Interviewer: The binder covers a surface of strands, loops and a short helix on the Replication factor A C-terminal domain-containing protein from Carya illinoinensis.

The target sequence: MAKTKFWIKANIIVVDLRQIFFYMSCIGCNKGTGYDYNDTFLCYHCKHESISQPRCRAYVELDDNTGRLSAVMFGEVVEEAFGCSAVELMNHTGDEHLSYIENLVAQVSQKEWEIELLADLDRLNQKQFKNFNVVSINAVQDDTK

The starting 72-residue minibinder: QRERESREERRARALALFERAREAFRKSKSWEVLIAYYGAAREEGLEEEFAELLGELSPNLRRILEAFLRHQ

The predicted pose of the binder on its target:
Amino acid sequence: MAKTKFWIKANIIVVDLRQIFFYMSCIGCNKGTGYDYNDTFLCYHCKHESISQPRCRAYVELDDNTGRLSAVMFGEVVEEAFGCSAVELMNHTGDEHLSYIENLVAQVSQKEWEIELLADLDRLNQKQFKNFNVVSINAVQDDTK
Amino acid sequence: QRERESREERRARALALFERAREAFRKSKSWEVLIAYYGAAREEGLEEEFAELLGELSPNLRRILEAFLRHQ
């Protein structure tokens, strides 16, 4: 049991603007499917019929001016940060895609966030996954205005 | 076999490694850079110098990295 929670206050920065900010997922278990939008399929993990739908995923850096951590955000966390849905991210393509993403990322990076992280220290230590999982975010409130 | 290799030569090599680690961390601020240099710092006897770099992090980030290093 090496899963540990941490809290930090940081900016959320997207370095790789060309990443794909969603994946097709099983609505029952959130595992990736490899199927198209709204396809029905038999889910390996759930062992029953399910539907393939987009779920947000964003690889980000968390920067508090003293250091940076690589992290991944999923689902509602991304939607809260970006202010848009997985379907919107999936459907925004073409020549204006990069400009659209740049605008979302800029808005996120201008805020300071209180961030709950979950770390699987065994997994981070062993290899391929060098990303903390973001469990929740809250924008830091400025009550003076 | 080279057990009595010059202490000055070993020290110079260790210092060069530490300076590379310091520069890389200050440029990127990335925790992955710190982790990558931790092993080398232990091998070269630079644990105190590495701890100084950890001290540049916020308390929350330092707590995370310390937990990770203890877990190794």

How should we read the results?

Designer: Structures and outcomes alike are computed, with no binding measured. Mutated residues belong to the binder, and the residues they contact belong to the target.

Interviewer: Ser30 grazes Arg68, and Glu32 rests on Lys130. Does asparagine in place of each weaken or strengthen binding?

Designer: Neither; predicted binding is steady. Asn30 still grazes Arg68 and Asn32 moves to Phe129, apparently an even trade. The starting sequence remains the working design.

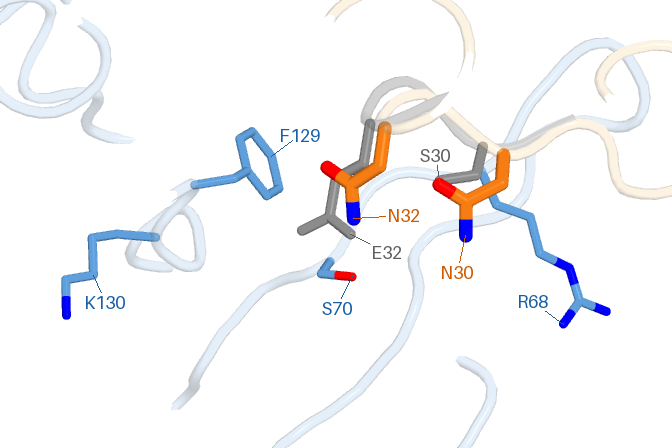
Asparagines at 30 and 32 near target Arg68, Phe129 and Lys130, with old side chains gray, new ones orange and target residues blue. These views use one predicted model apiece and draw its polar contacts as dashes; the text counts only contacts that most of the models share.

Interviewer: Trp31 packs against Leu69 and Phe132, its backbone bonded to Arg68's. Would histidine in place of Trp31, with glutamine in place of Glu32, bind any differently?

Designer: Essentially no differently, as modelled, so neither stays. His31 keeps those contacts, and the pair adds hydrogen bonds to the Arg68 and Gln128 backbones. Binder His71 loses target Asp122, perhaps cancelling the gain.

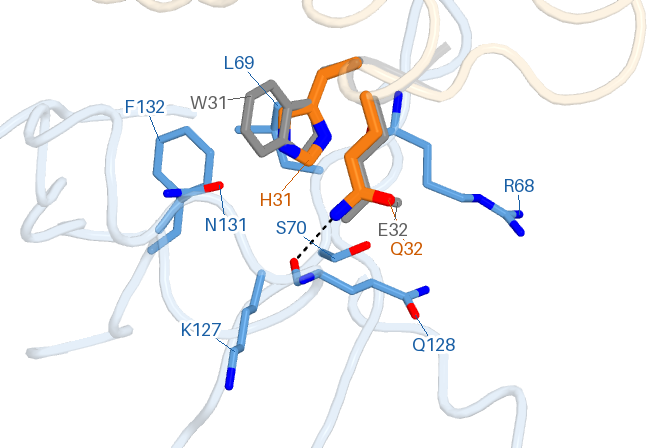
His31 and Gln32 near target Arg68, Leu69, Gln128 and Phe132.

Interviewer: Lys29 lies against Gly67 and also bonds backbone to backbone with Arg68. Does arginine in place of Lys29, with methionine in place of Glu32, improve or spoil binding?

Designer: It improves predicted binding, and this becomes the working design. Arg29 keeps the backbone bond, packs on Asn65 and Thr66, and hydrogen-bonds to Asn65's backbone. Met32 only brushes Phe129 and Lys130. Arginine's reach may help, but neither mutation is isolated.

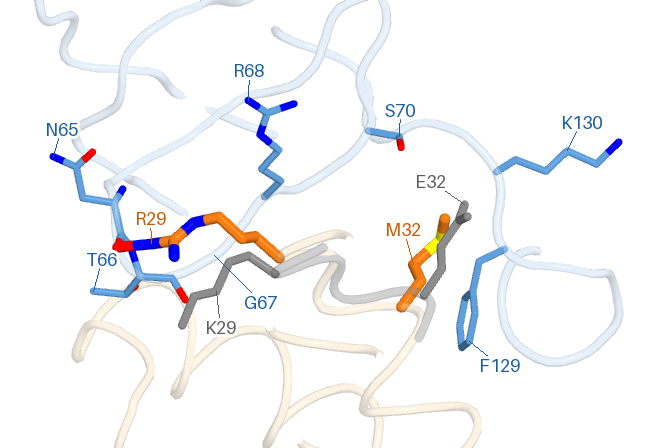
Arg29 and Met32 near target Asn65, Thr66, Phe129 and Lys130.

Interviewer: Phe25 skims Thr66, Ile35 has no steady partner, and Asn60 packs on Ile8. Does isoleucine in place of Phe25 and Met32, methionine in place of Ile35 and glycine in place of Asn60 enhance binding?

Designer: No, predicted binding falls sharply, with no reliable placement on the target. Glycine could destabilize its helix, but four mutations obscure the cause.

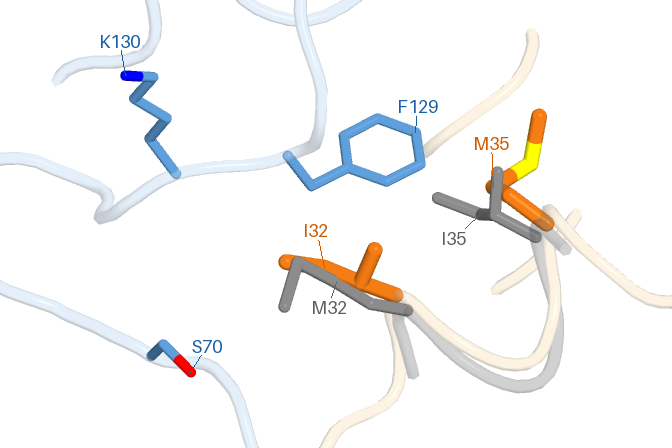
Ile32 and Met35, overlaid on the earlier pose, near target Phe129 and Lys130.

Interviewer: Would glycine in place of Arg29, which holds the Asn65 loop, and aspartate in place of Asn60, beside Ile8, loosen the hold?

Designer: Yes, the modelled hold loosens greatly, leaving no dependable complex. Glycine removes side-chain packing and may make the binder's loop too flexible, though the two effects aren't separated.

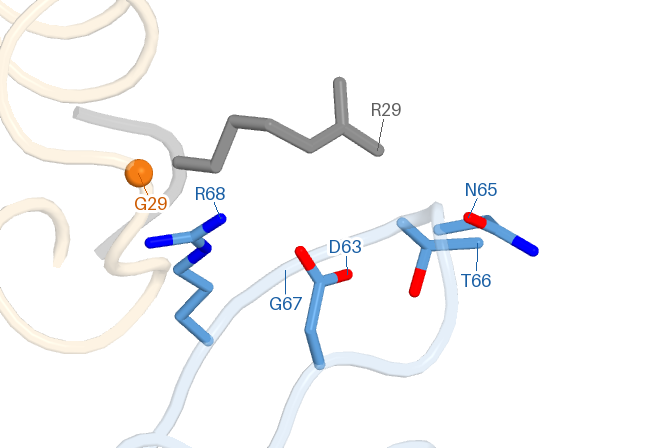
Gly29, overlaid on the earlier pose, near target Asn65 through Arg68.

Interviewer: Ala67 sits on Phe6. Could valine in place of Ala67, with tyrosine in place of Phe25 near Thr66, cost some grip?

Designer: Yes, the predicted grip loosens. Tyr25 bonds to Thr66's backbone and Val67 still meets Phe6, but binder Leu61 loses Ile8 and binder His71 stops packing on Asp122. Branched valine may sit awkwardly in the helix.

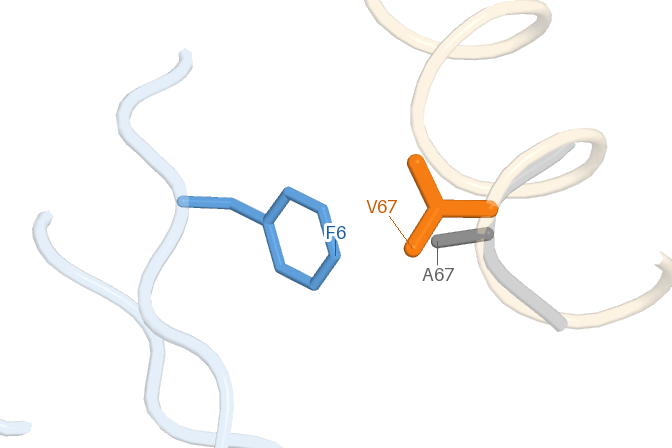
Val67 beside target Phe6.

Interviewer: Ile64 touches Phe6 and Phe132. Does valine in place of Ile64, with glutamine in place of the loop-holding Arg29, weaken or strengthen binding?

Designer: It weakens predicted binding. Gln29 keeps only the backbone bond, and Val64 reaches only Phe6. The binder shifts, and its Trp31 loses Phe132. Both shorter side chains may give up useful packing.

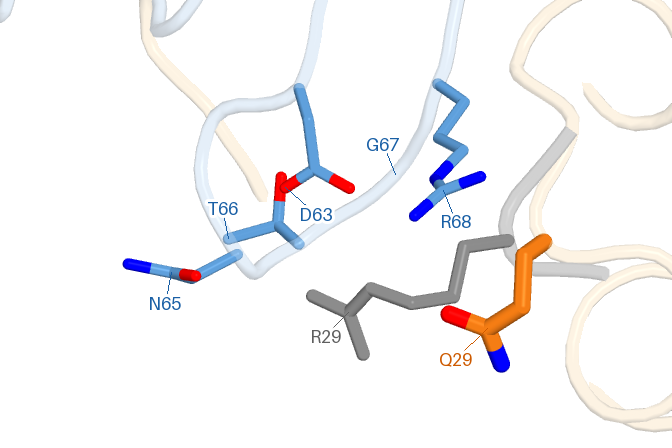
Gln29 near target Asn65 through Arg68.

Interviewer: At those same contacts, would lysine in place of Arg29 and phenylalanine in place of Ile64 bind any differently?

Designer: Yes, more weakly in the prediction. Phe64 adds Leu124, but Lys29 keeps only the backbone bond. The binder shifts again, its Ser58 losing a bond to Thr66 and its Leu61 leaving Ile8. The larger ring may displace neighboring contacts.

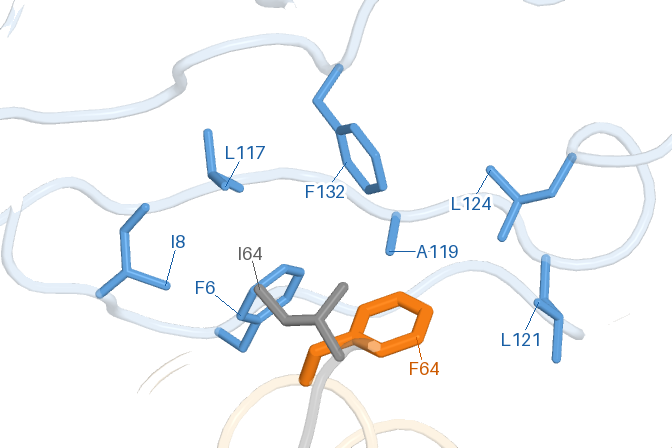
Phe64 among target Phe6, Leu124 and Phe132.

Interviewer: Ile35 still lacks a partner, and Asn60 rests on Ile8. Does phenylalanine in place of Ile35, with tryptophan in place of Asn60, improve or spoil things?

Designer: It badly spoils predicted binding, and no convincing arrangement emerges. Either bulky ring might crowd the interface or the binder's fold.

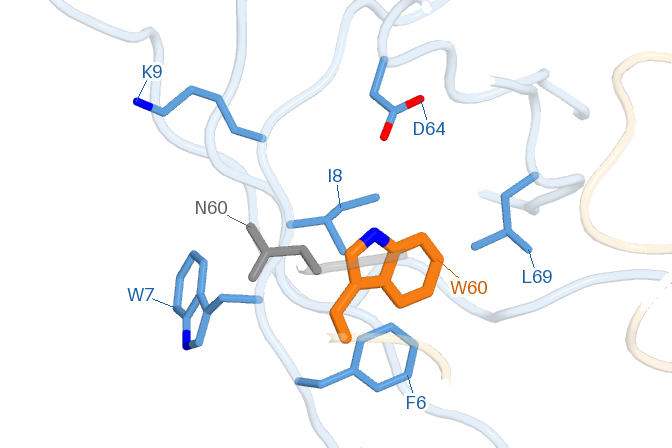
Trp60 near target Trp7, Ile8 and Lys9.

Interviewer: Phe25 skims Thr66, while Leu57 skims Thr66 and Gly67. Does tyrosine in place of both enhance binding?

Designer: No, it reduces modelled binding. Both tyrosines bond to Thr66's backbone, and Tyr25 also to Gly67's. But the binder moves, its Trp31 losing Phe132 and its Ser58 a bond to Thr66. The new bonds seemingly come at the expense of the fit.

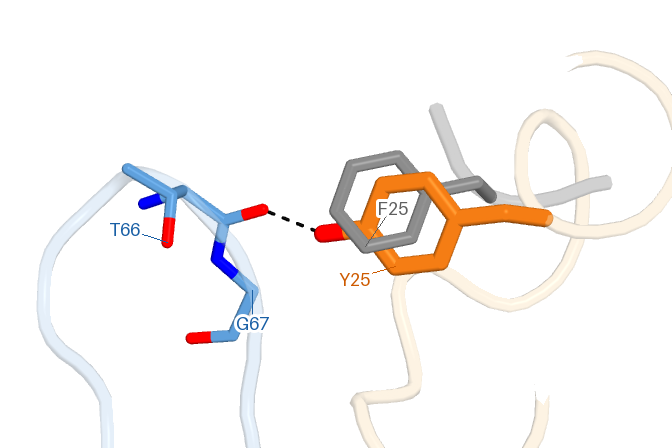
Tyr25 beside target Thr66 and Gly67.

Interviewer: Leu61 nestles among Ile8, Asp64, Gly67 and Leu69. Would lysine in place of Leu61, with aspartate in place of Arg29 at the Asn65 loop, loosen the hold?

Designer: Yes, drastically in the prediction, which finds no trustworthy pose. Burying lysine's charge in a partly greasy site is probably costly, and Asp29 may also contribute.

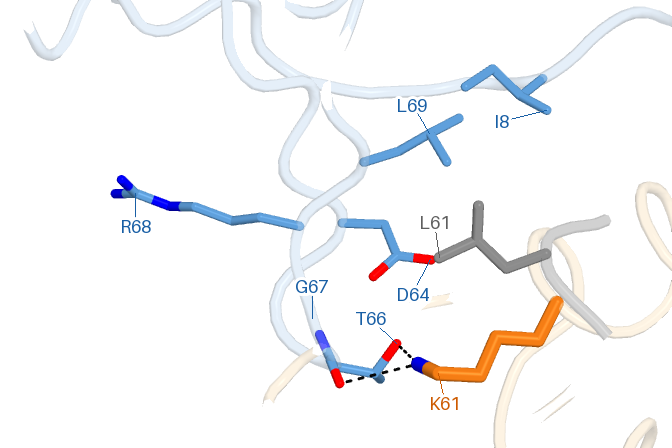
Lys61 among target Ile8, Asp64, Gly67 and Leu69.

Interviewer: Phe68 contacts Leu121, Leu124, Phe129 and Phe132. Could tryptophan in place of Phe68, with phenylalanine in place of Trp31 on Leu69 and Phe132, cost some grip?

Designer: No, the predicted grip tightens, giving a new working design. Phe31 preserves the old contacts, Trp68 covers Leu121, Leu124 and Asn125, and binder Ile35 now reaches Leu124 and Asn125. Redistributing aromatic bulk may seat the binder better against the target's helix.

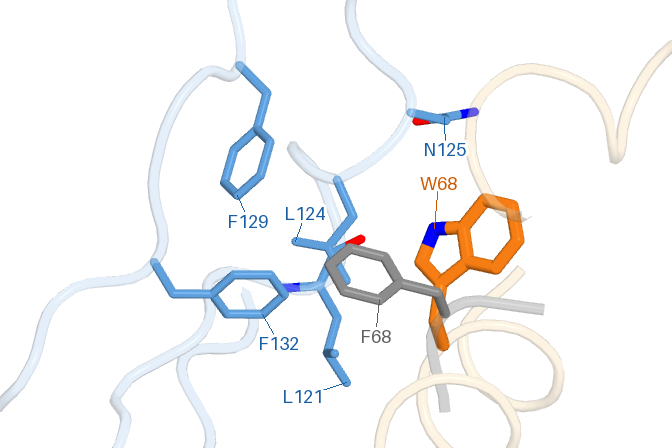
Trp68 near target Leu121, Leu124 and Asn125.

Interviewer: Take aspartate in place of Phe25 and isoleucine in place of Leu57, both near Thr66, valine in place of Ile35 on Leu124 and Asn125, and asparagine in place of Ala67 on Phe6. Does binding weaken or strengthen?

Designer: Predicted binding weakens severely, and the binder's position becomes uncertain. Lost hydrophobic packing, within the binder or against the target, is plausible, but no single mutation can be blamed.

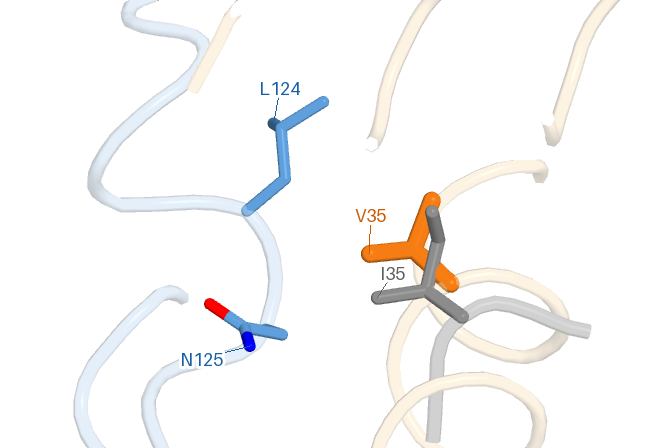
Val35, overlaid on the earlier pose, near target Leu124 and Asn125.

Interviewer: Ala24 has no steady contact, Ser28 and Ser30 graze Arg68, and Asn60 meets Ile8. Would glutamate in place of Ala24, threonine in place of Ser28, and aspartate in place of Ser30 and Asn60 bind any differently?

Designer: Yes, more strongly as computed, and the working design takes all four. Asp30 forms a salt bridge with Arg68, while Asp60 keeps Ile8 and bonds to Lys9's backbone. Glu24 and Thr28 add no contacts, though binder Met32 gains Leu124 and Phe132. The aspartates plausibly suit these basic surroundings, so Asp60's earlier setback may reflect the accompanying Gly29.

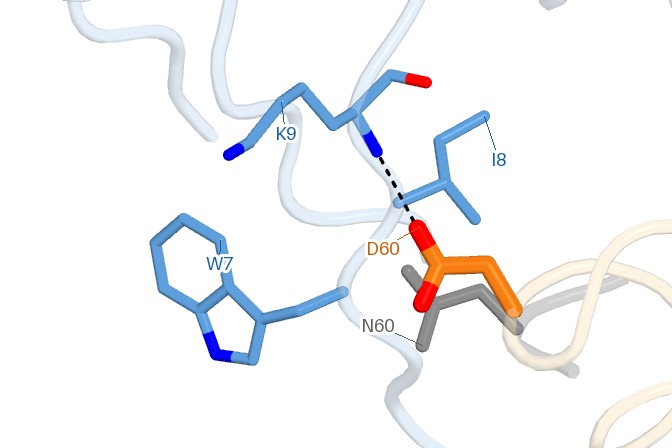
Asp60 beside target Ile8 and Lys9.

Interviewer: Arg29 now packs on Thr66 and Gly67, which Leu57 brushes. Does threonine in place of Arg29, with histidine in place of Leu57, improve or spoil binding?

Designer: It greatly spoils predicted binding, leaving no credible docking. Every design replacing Arg29 fares worse, suggesting its long side chain matters, although each carries another mutation.

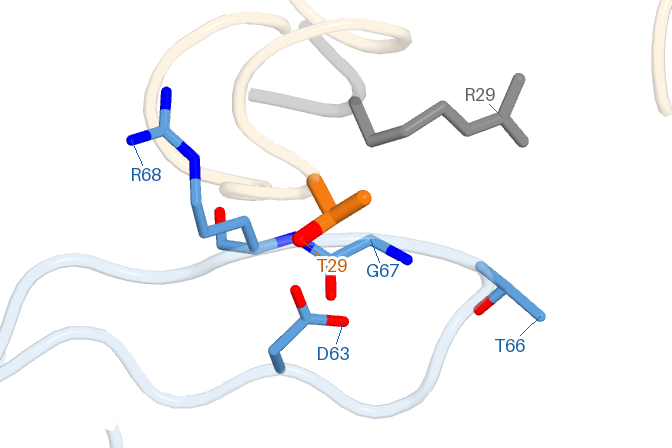
Thr29, overlaid on the earlier pose, near target Thr66, Gly67 and Arg68.

Interviewer: Gly55 has no steady contact, and Arg63 grazes Phe6 and Trp7. Does alanine in place of both enhance binding?

Designer: No, predicted binding is about unaltered, so the working design stands. Ala55 finds no partner and Ala63 just brushes Phe6, suggesting both positions are peripheral.

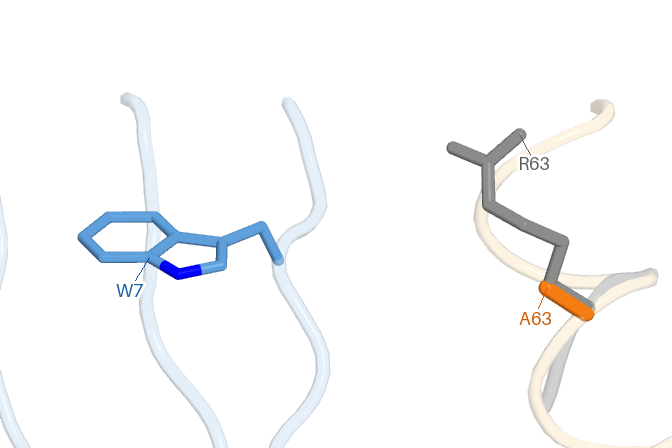
Ala63 near target Trp7.

Interviewer: Which design comes out best?

Designer: The one carrying Glu24, Thr28, Arg29, Asp30, Phe31, Met32, Asp60 and Trp68, predicted to bind far better than the start.

Its sequence: QRERESREERRARALALFERAREEFRKTRDFMVLIAYYGAAREEGLEEEFAELLGELSPDLRRILEAWLRHQ

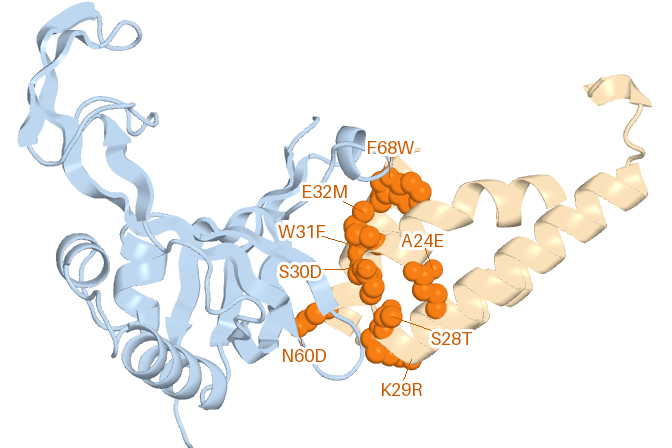
The final complex, target pale blue and binder pale orange, with changed side chains as orange spheres.

Interviewer: What does this target want from a binder?

Designer: The predictions favor a hydrophobic center: binder Phe31 on target Leu69 and Phe132, Leu61 between Ile8 and Leu69, and Ile64 and a small Ala67 on Phe6. Binder Met32, Ile35 and Trp68 cover the area around target Leu124.

Around that, they favor polar anchors. Binder positions 29 and 31 pair with target Arg68's backbone, preferably with arginine at 29. Binder Asp30 meets Arg68's charge, Ser58 bonds to Asp64 and Thr66, Asp60 to Lys9's backbone, and His71 to Asp122.

They discourage shortening binder position 29, putting charge at 61, resizing 64, and adding bulk at 25, 57 or 60, although all these lessons come from combined mutations. Extra hydrogen bonds appear to help only when the surrounding packing survives.